Fitting a minibinder to a flavodoxin-like domain

A surface built largely from loops poses an awkward chemical problem. Exposed backbone groups need hydrogen-bond partners, while the nonpolar side chains between them are best shielded from water, and a binder has to serve both at close quarters. Such a site, bordered by a stretch of helix, was the subject here, on a flavodoxin-like domain-containing protein from Thermoprotei. All structures and binding effects described below came from computation, and none was measured.

The target sequence was: MGRVRKIVLVTEQGHPLHNHFNKIANRLSKELNVELELKYGDYVFVTQYGDTDDLGLTWLPQMFAELEDGSVVKVLTQPNLTDMGYLDEEKDYKAALEALKPYIQ

The starting binder, a helical protein of 85 residues, was: SEEEKKEKVKRYKKMVREILKNILGMSPEEVKKLVKDVVDDEDEMQNIIGALWATFFRKARKTKDEEERRKAIEAMKKLEEALKN

Predicted structure:
């Protein structure tokens, strides 16, 4: 079991969710003091490591962590919404930290 | 204030209902204008458009009705275009 080495965000600029995921990825990188890598349009990476729908098709953005042993784990693949229907940065940040918990400390 | 928060909530909910109900008949410019009438901040506008996109994305993934899925995907495309303007 390795520790988190870097956060990997696979995204596209101009995607409606890009800003949201990018804010969370930057917060994680800063809080954990690890590198943030942005991969643009890398559907091969997301198909290999990410979530897919019932037809096996993937989507962007999705966020991952690369561990020290070179393995990759999912961190955030879909956003949460507030009760008001806004993108919930705090809930998603907490969800991402929870997914990383086995790999920090 | 409490009263200002309640008024913004009402305007936001009205805007969301309007878009959810009418988006297929709206241009991307009309969508952006409805959002800008409620918010004056580019960051908040991007959040709202992203939230609406995510809402239709979930509908497209959950529905078993081909027509409803097609409509949700069309709505997603309009929201993508609204950000380009």
């Amino acid at each position: 079991m390795g520790r988190v080495r870097k956060i990997v965000l696979v995204t596209e600029q101009g995607h409606p969710l890009h800003n949201h995921f990018n804010k969370i990825a930057n917060r994680l990188s800063k809080e954990l003091n690890v590198e943030l890598e942005l991969k643009y349009g890398d559907y091969v990476f997301v198909t290999q490591y990410g979530d897919t729908d019932d037809l096996g098709l993937t989507w962007l953005p999705q966020m991952f962590a690369e561990l020290e042993d070179g393995s990759v784990v999912k961190v955030l693949t879909q956003p949460n919404l507030t009760d008001m229907g806004y993108l919930d940065e705090e809930k998603d940040y907490k969800a991402a930290l929870e997914a990383l918990k086995p790999y920090i400390q | 204030s409490e009263e200002e928060k309640k008024e913004k909530v009402k305007r936001y909910k009205k805007m969301v209902r309007e878009i959810l109900k009418n988006i297929l008949g709206m241009s991307p410019e009309e969508v952006k204008k409805l959002v800008k009438d409620v918010v004056d901040d580019e960051d908040e506008m991007q959040n709202i458009i992203g939230a609406l996109w995510a809402t239709f994305f979930r509908k497209a993934r959950k529905t078993k009705d081909e027509e409803e899925r097609r409509k949700a995907i069309e709505a997603m495309k309009k929201l993508e275009e609204a950000l380009k303007n």

Each variant was made from the best design so far, called the baseline, and compared with it.

1. K8I replaced a lysine in the binder's first helix that had no lasting contact with the target. The model suggested that the swap left affinity about where it was, and it was not kept. Ile8 found no steady partner either. Some contacts shifted elsewhere, but the position probably lay too far from the target for its charge to matter much.

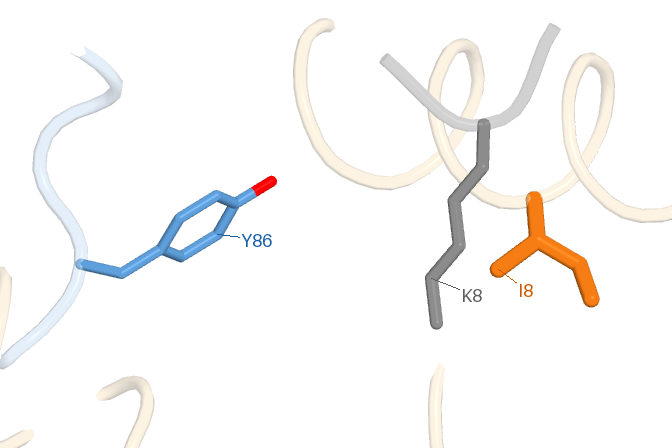
K8I is shown with target Tyr86, with the old side chain in gray, the new one in orange and the target in blue. Only one of the repeated predictions is pictured each time, with dashes for its possible hydrogen bonds; the text goes by what most predictions agree on, which may be fewer bonds.

2. N47D and A51M came together in the binder's third helix. Asn47 and Ala51 had both rested against target Tyr86 and Leu87, and Asn47 had hydrogen-bonded to the Leu87 backbone. Were the binder to take on this pair, the predicted result would be a loss of binding, so the baseline stood. Asp47 only grazed target Asn19, Lys23 and Leu87, while Met51 lay against Gly85 and Tyr86. The binder's first helix also lost its hold on target Met84. The longer methionine may have displaced the binder, although the pairing left the cause uncertain.

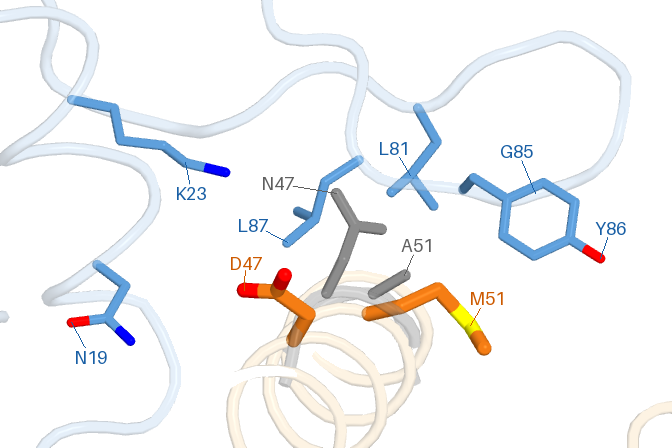
A51M and N47D are shown with target Asn19, Lys23, Leu81, Gly85, Tyr86 and Leu87.

3. N47T changed only the asparagine that had touched target Tyr86 and bonded to the Leu87 backbone. Within the binder, this change decreased predicted affinity, and it was dropped. Thr47 merely brushed Leu87, and binder Tyr12 and Glu44 lost their hydrogen bonds to target Met84 and Tyr86, respectively. The short, branched threonine apparently gave up the amide's interactions without supplying a replacement.

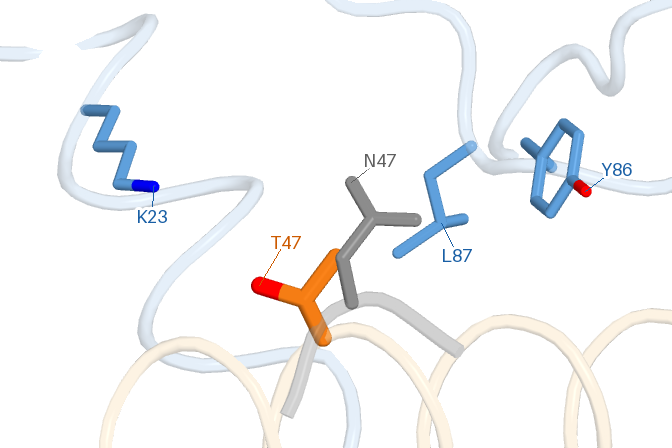
N47T is shown with target Lys23, Tyr86 and Leu87.

4. V9E and N47D introduced two acidic side chains. Binder Val9, in the first helix, had leaned on target Met84, while Asn47 had engaged target Tyr86 and Leu87. In the predictions the pair seemed to help, and it became the new baseline. Glu9 made no stable contact, but Asp47 formed a salt bridge with target Lys23. That charge pairing plausibly outweighed the lost backbone hydrogen bond. Neither swap was tested alone, however, and the same aspartate had formed no such bridge alongside Met51, so its value probably depended on its neighbors.

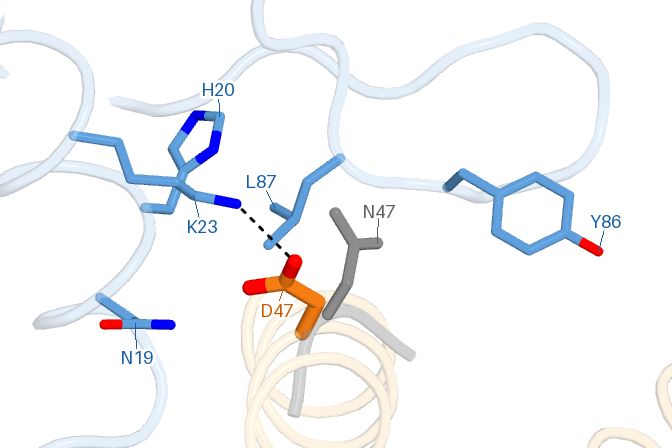
N47D is shown with target Asn19, His20, Lys23, Tyr86 and Leu87.

5. D43G and E80L removed two acidic side chains. Binder Asp43, in the third helix, had lightly touched target Asn19, and Glu80, in the fourth, had sat against target Pro16. The variant was predicted to be strongly affinity-lowering and was discarded. Gly43 and Leu80 kept much the same contacts, which therefore did not explain the drop. Glycine's tendency to destabilize helices was one possible cause, and the loss of negative charge another.

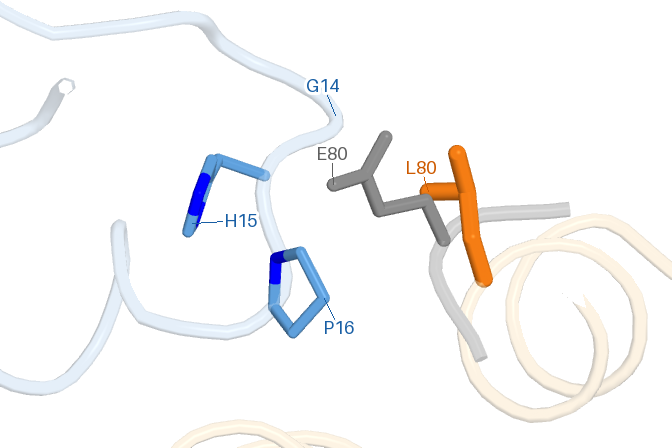
E80L is shown with target Gly14, His15 and Pro16.

6. L83Y put an aromatic ring in the binder's fourth helix, where leucine had contacted target Pro16. With this swap, predicted binding suffered, and leucine stayed. Tyr83 spread across target Gly14, His15 and Pro16, while binder Gln46 stopped packing against target Asn19. Touching more of the loop was evidently not enough, and the smaller, wholly nonpolar leucine may have suited the proline ring better.

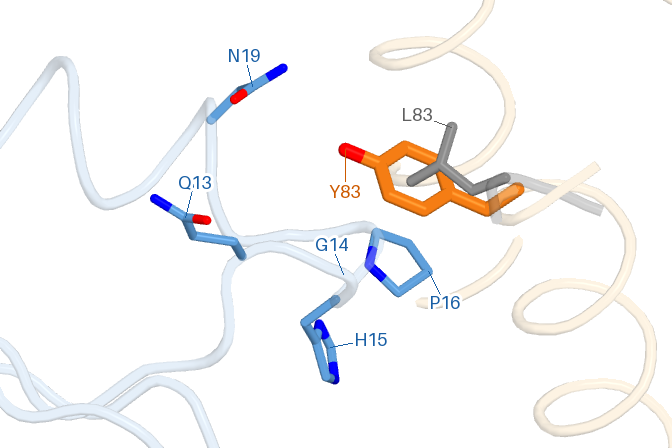
L83Y is shown with target Gln13, Gly14, His15, Pro16 and Asn19.

7. A51W exchanged the binder's small methyl side chain, tucked against target Tyr86 and Leu87, for a bulky indole. The model suggested that this left affinity far lower than before, and the swap was rejected. The variant could not be placed reliably on the target, so its contacts were unknown. A shortage of room was the likely reason, and would also fit the earlier result with methionine here.

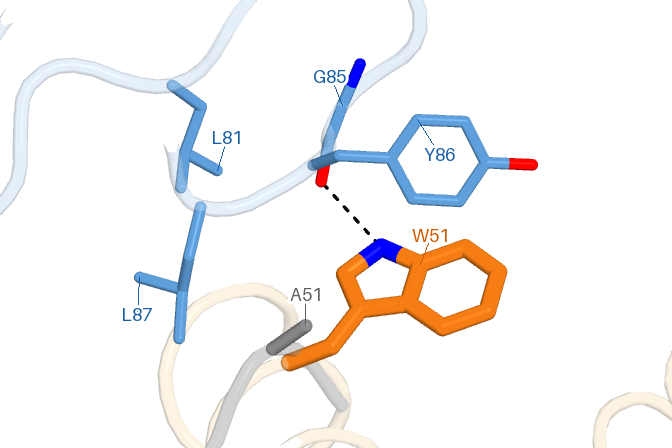
A51W is shown with target Leu81, Gly85, Tyr86 and Leu87.

8. T55H and R61W added two rings to the binder's third helix. Thr55 had just reached target Leu81, and Arg61 had lain against target Trp59. Were the binder to adopt both, the expected result would be a large loss of binding, so neither was carried forward. His55 still only skimmed Leu81, Trp61 met target Asp53 and Trp59, and binder Arg58 lost its packing against Leu81. Crowding, or the removal of a positive charge near an acidic target loop, could have been responsible, but the two swaps could not be separated.

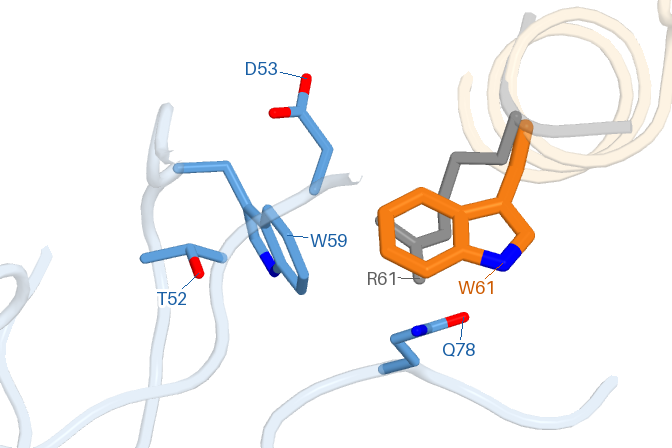
R61W is shown with target Thr52, Asp53, Trp59 and Gln78.

9. F57Y added a hydroxyl to a third-helix ring that had nestled against target Trp59 and Gln78. This small change in the binder sharply decreased its computed affinity, and phenylalanine was retained. No trustworthy bound arrangement emerged, which left any explanation tentative. The hydroxyl may have lacked space, or been buried without a hydrogen-bond partner to repay the cost of leaving water.

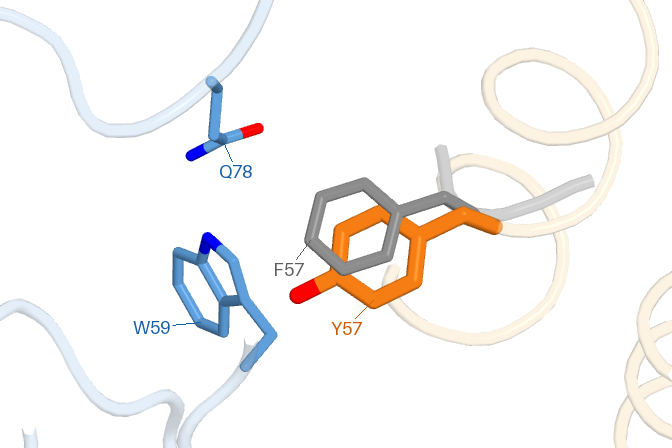
F57Y is shown with target Trp59 and Gln78.

10. R61K kept the positive charge at a binder position where arginine had rested on target Trp59. The change seemed to do almost nothing to predicted binding, and the baseline stayed. Lys61 made only glancing contact with target Trp59 and Gln78. Close packing by arginine thus appeared dispensable, at least when another flexible, positive side chain took its place.

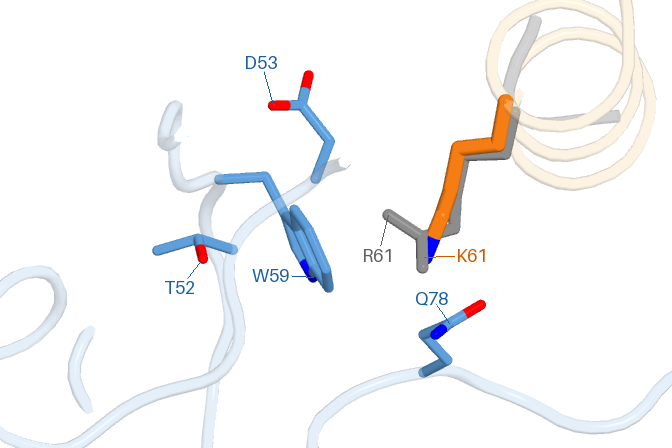
R61K is shown with target Thr52, Asp53, Trp59 and Gln78.

11. W53M replaced a tryptophan in the binder's third helix that had covered target His15, Pro16 and Leu17. The prediction classed this variant as affinity-lowering, and it was set aside. Met53 touched the same residues, and binder Arg61 gained contact with target Gln78, so the list of partners did not account for the loss. A broad, rigid indole probably covered this patch more fully than a thin, flexible chain could.

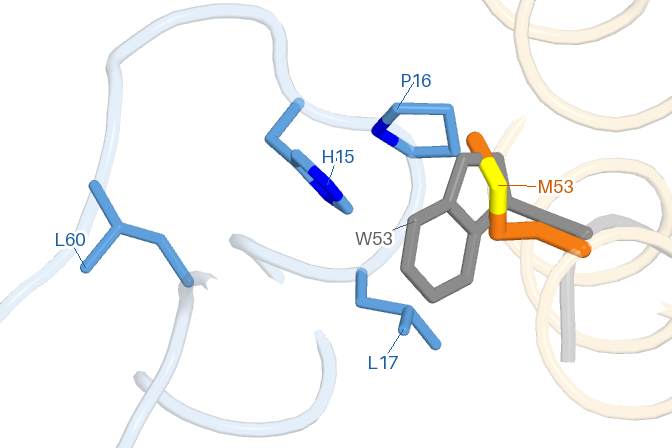
W53M is shown with target His15, Pro16, Leu17 and Leu60.

12. Q46H was paired with A51W in the third helix. Binder Gln46 had hydrogen-bonded to the backbone of target His15 and touched Asn19, while Ala51 had sat against target Tyr86 and Leu87. As for this pair, modelled binding suffered greatly, and the baseline held. His46 kept the glutamine's contacts and added a hydrogen bond to Asn19. Trp51 bonded to the backbone of target Gly85 and pressed against Gly85, Tyr86 and Leu87. These richer contacts did not explain the result. Since A51W alone had also fared very badly, it was the likelier cause, and the effect of Q46H remained unknown.

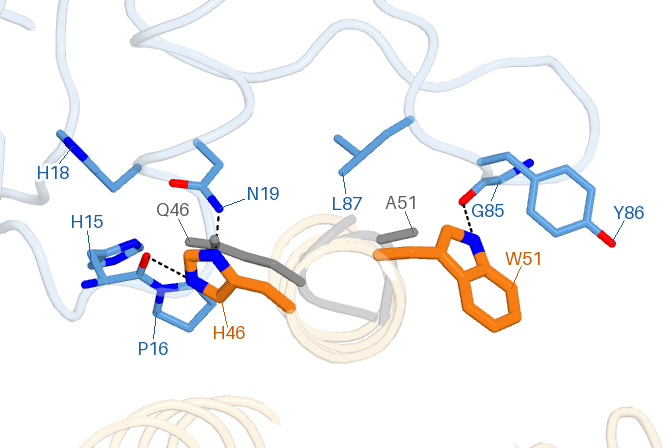
A51W and Q46H are shown with target His15, Pro16, His18, Asn19, Gly85, Tyr86 and Leu87.

13. E80F placed a nonpolar ring where the binder's glutamate had met target Pro16. The model suggested that affinity stayed roughly where it was, and the swap was not adopted. Phe80 reached target Gly14, His15 and Pro16, while contacts elsewhere were both gained and lost. The position apparently did not need its charge. That cast some suspicion on D43G in variant 5, though leucine need not behave like phenylalanine.

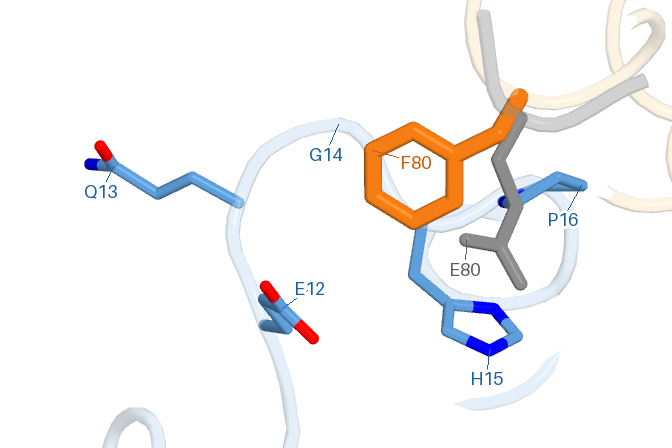
E80F is shown with target Glu12, Gln13, Gly14, His15 and Pro16.

14. Y12R altered a tyrosine in the binder's first helix that had leaned on target Tyr86. Were the binder to take on this swap, the predicted result would be little change in binding, so tyrosine remained. Arg12 also lay against Tyr86, and binder Glu9 gained a hydrogen bond to that same residue. Arginine's long chain and flat end group could plausibly stand in for a ring here.

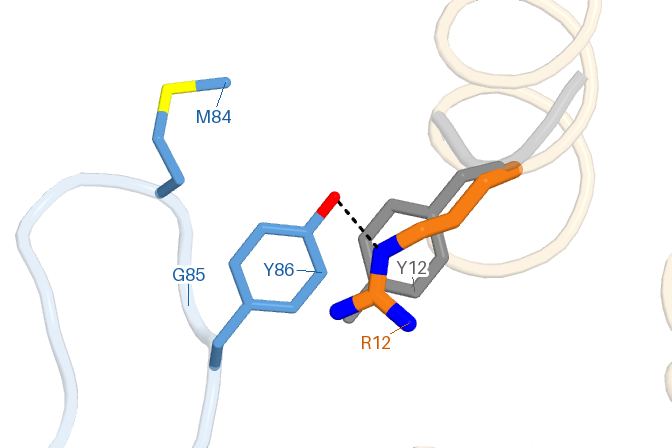
Y12R is shown with target Met84, Gly85 and Tyr86.

15. R58H shortened a third-helix side chain that had rested against target Leu81. Within the binder, the change increased predicted affinity, and this variant became the baseline. His58 hydrogen-bonded to the backbone of target Pro79, and binder Ala54 and Phe57 both gained contact with that proline. Arginine had made a similar bond in the starting design, so the bond itself was not unique to histidine. The compact ring may have restored it while letting the helix settle closer to the loop.

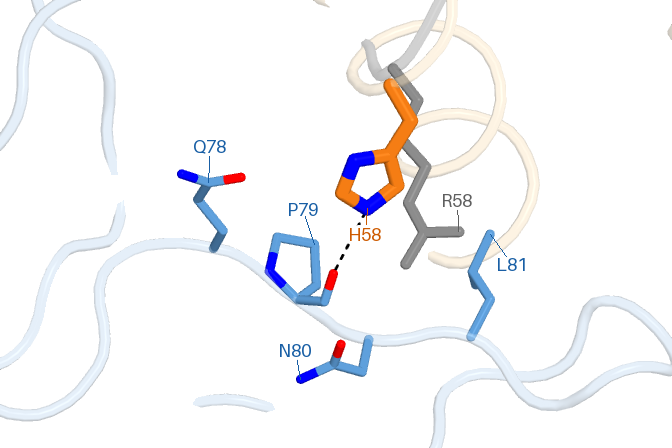
R58H is shown with target Gln78, Pro79, Asn80 and Leu81.

16. V16T introduced a hydroxyl in the binder's first helix, at a valine with no persistent target contact. The change seemed to make no real difference to computed binding and was left out. Thr16 likewise stayed clear of the target, and its similar shape probably let it fill the valine's place.

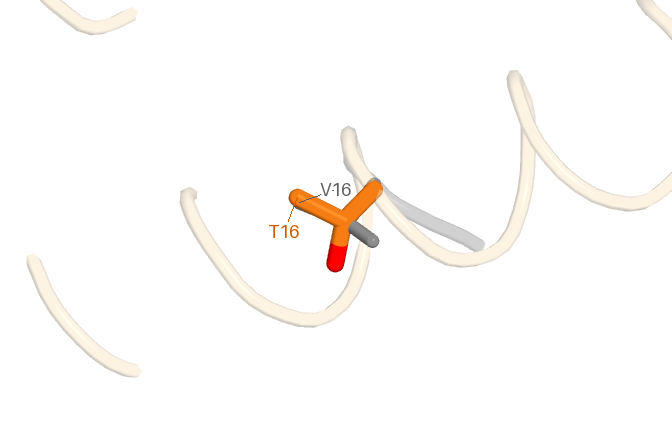
V16T is shown on the binder, with no target residue near enough to be drawn.

The best design overall was variant 15, which carried V9E, N47D and R58H and was predicted to bind far better than the starting design.

Its sequence was: SEEEKKEKEKRYKKMVREILKNILGMSPEEVKKLVKDVVDDEDEMQDIIGALWATFFHKARKTKDEEERRKAIEAMKKLEEALKN

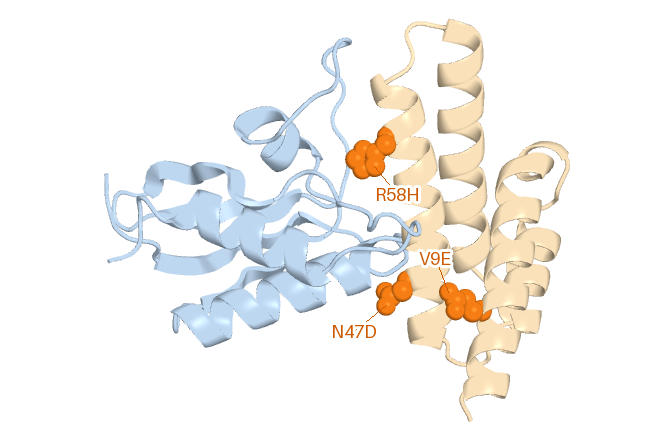
The whole final complex is shown with the target in pale blue, the binder in pale orange and the side chains that differ from the start as orange spheres.

In this confidently modelled complex, the binder's third helix carried most of the interface. The predictions favored a broad aromatic side chain at binder position 53, over target His15, Pro16 and Leu17, and phenylalanine at 57, against target Trp59, Gln78 and Pro79. Alanine was preferred at binder position 51, facing target Tyr86, and leucine at 83, beside target Pro16. Among polar groups, they favored histidine at binder position 58, bonded to the target's Pro79 backbone, and aspartate at 47, paired with target Lys23, although that gain came jointly with V9E. Binder Asp43 and Gln46 added hydrogen bonds to target Asn19, Gln46 also bonded to the backbone of target Gln13 and His15, and binder Arg69, never varied, formed a salt bridge with target Asp54.

Binder positions 8, 12, 16, 61 and 80 each tolerated a single swap without predicted gain. The predictions argued against bulk at 51, tyrosine at 57 or 83, methionine at 53 and threonine at 47, and against the pairs D43G with E80L and T55H with R61W. Overall, they favored a helix lying close against the target's loops, with side chains sized to the available room and polar groups within reach of a partner.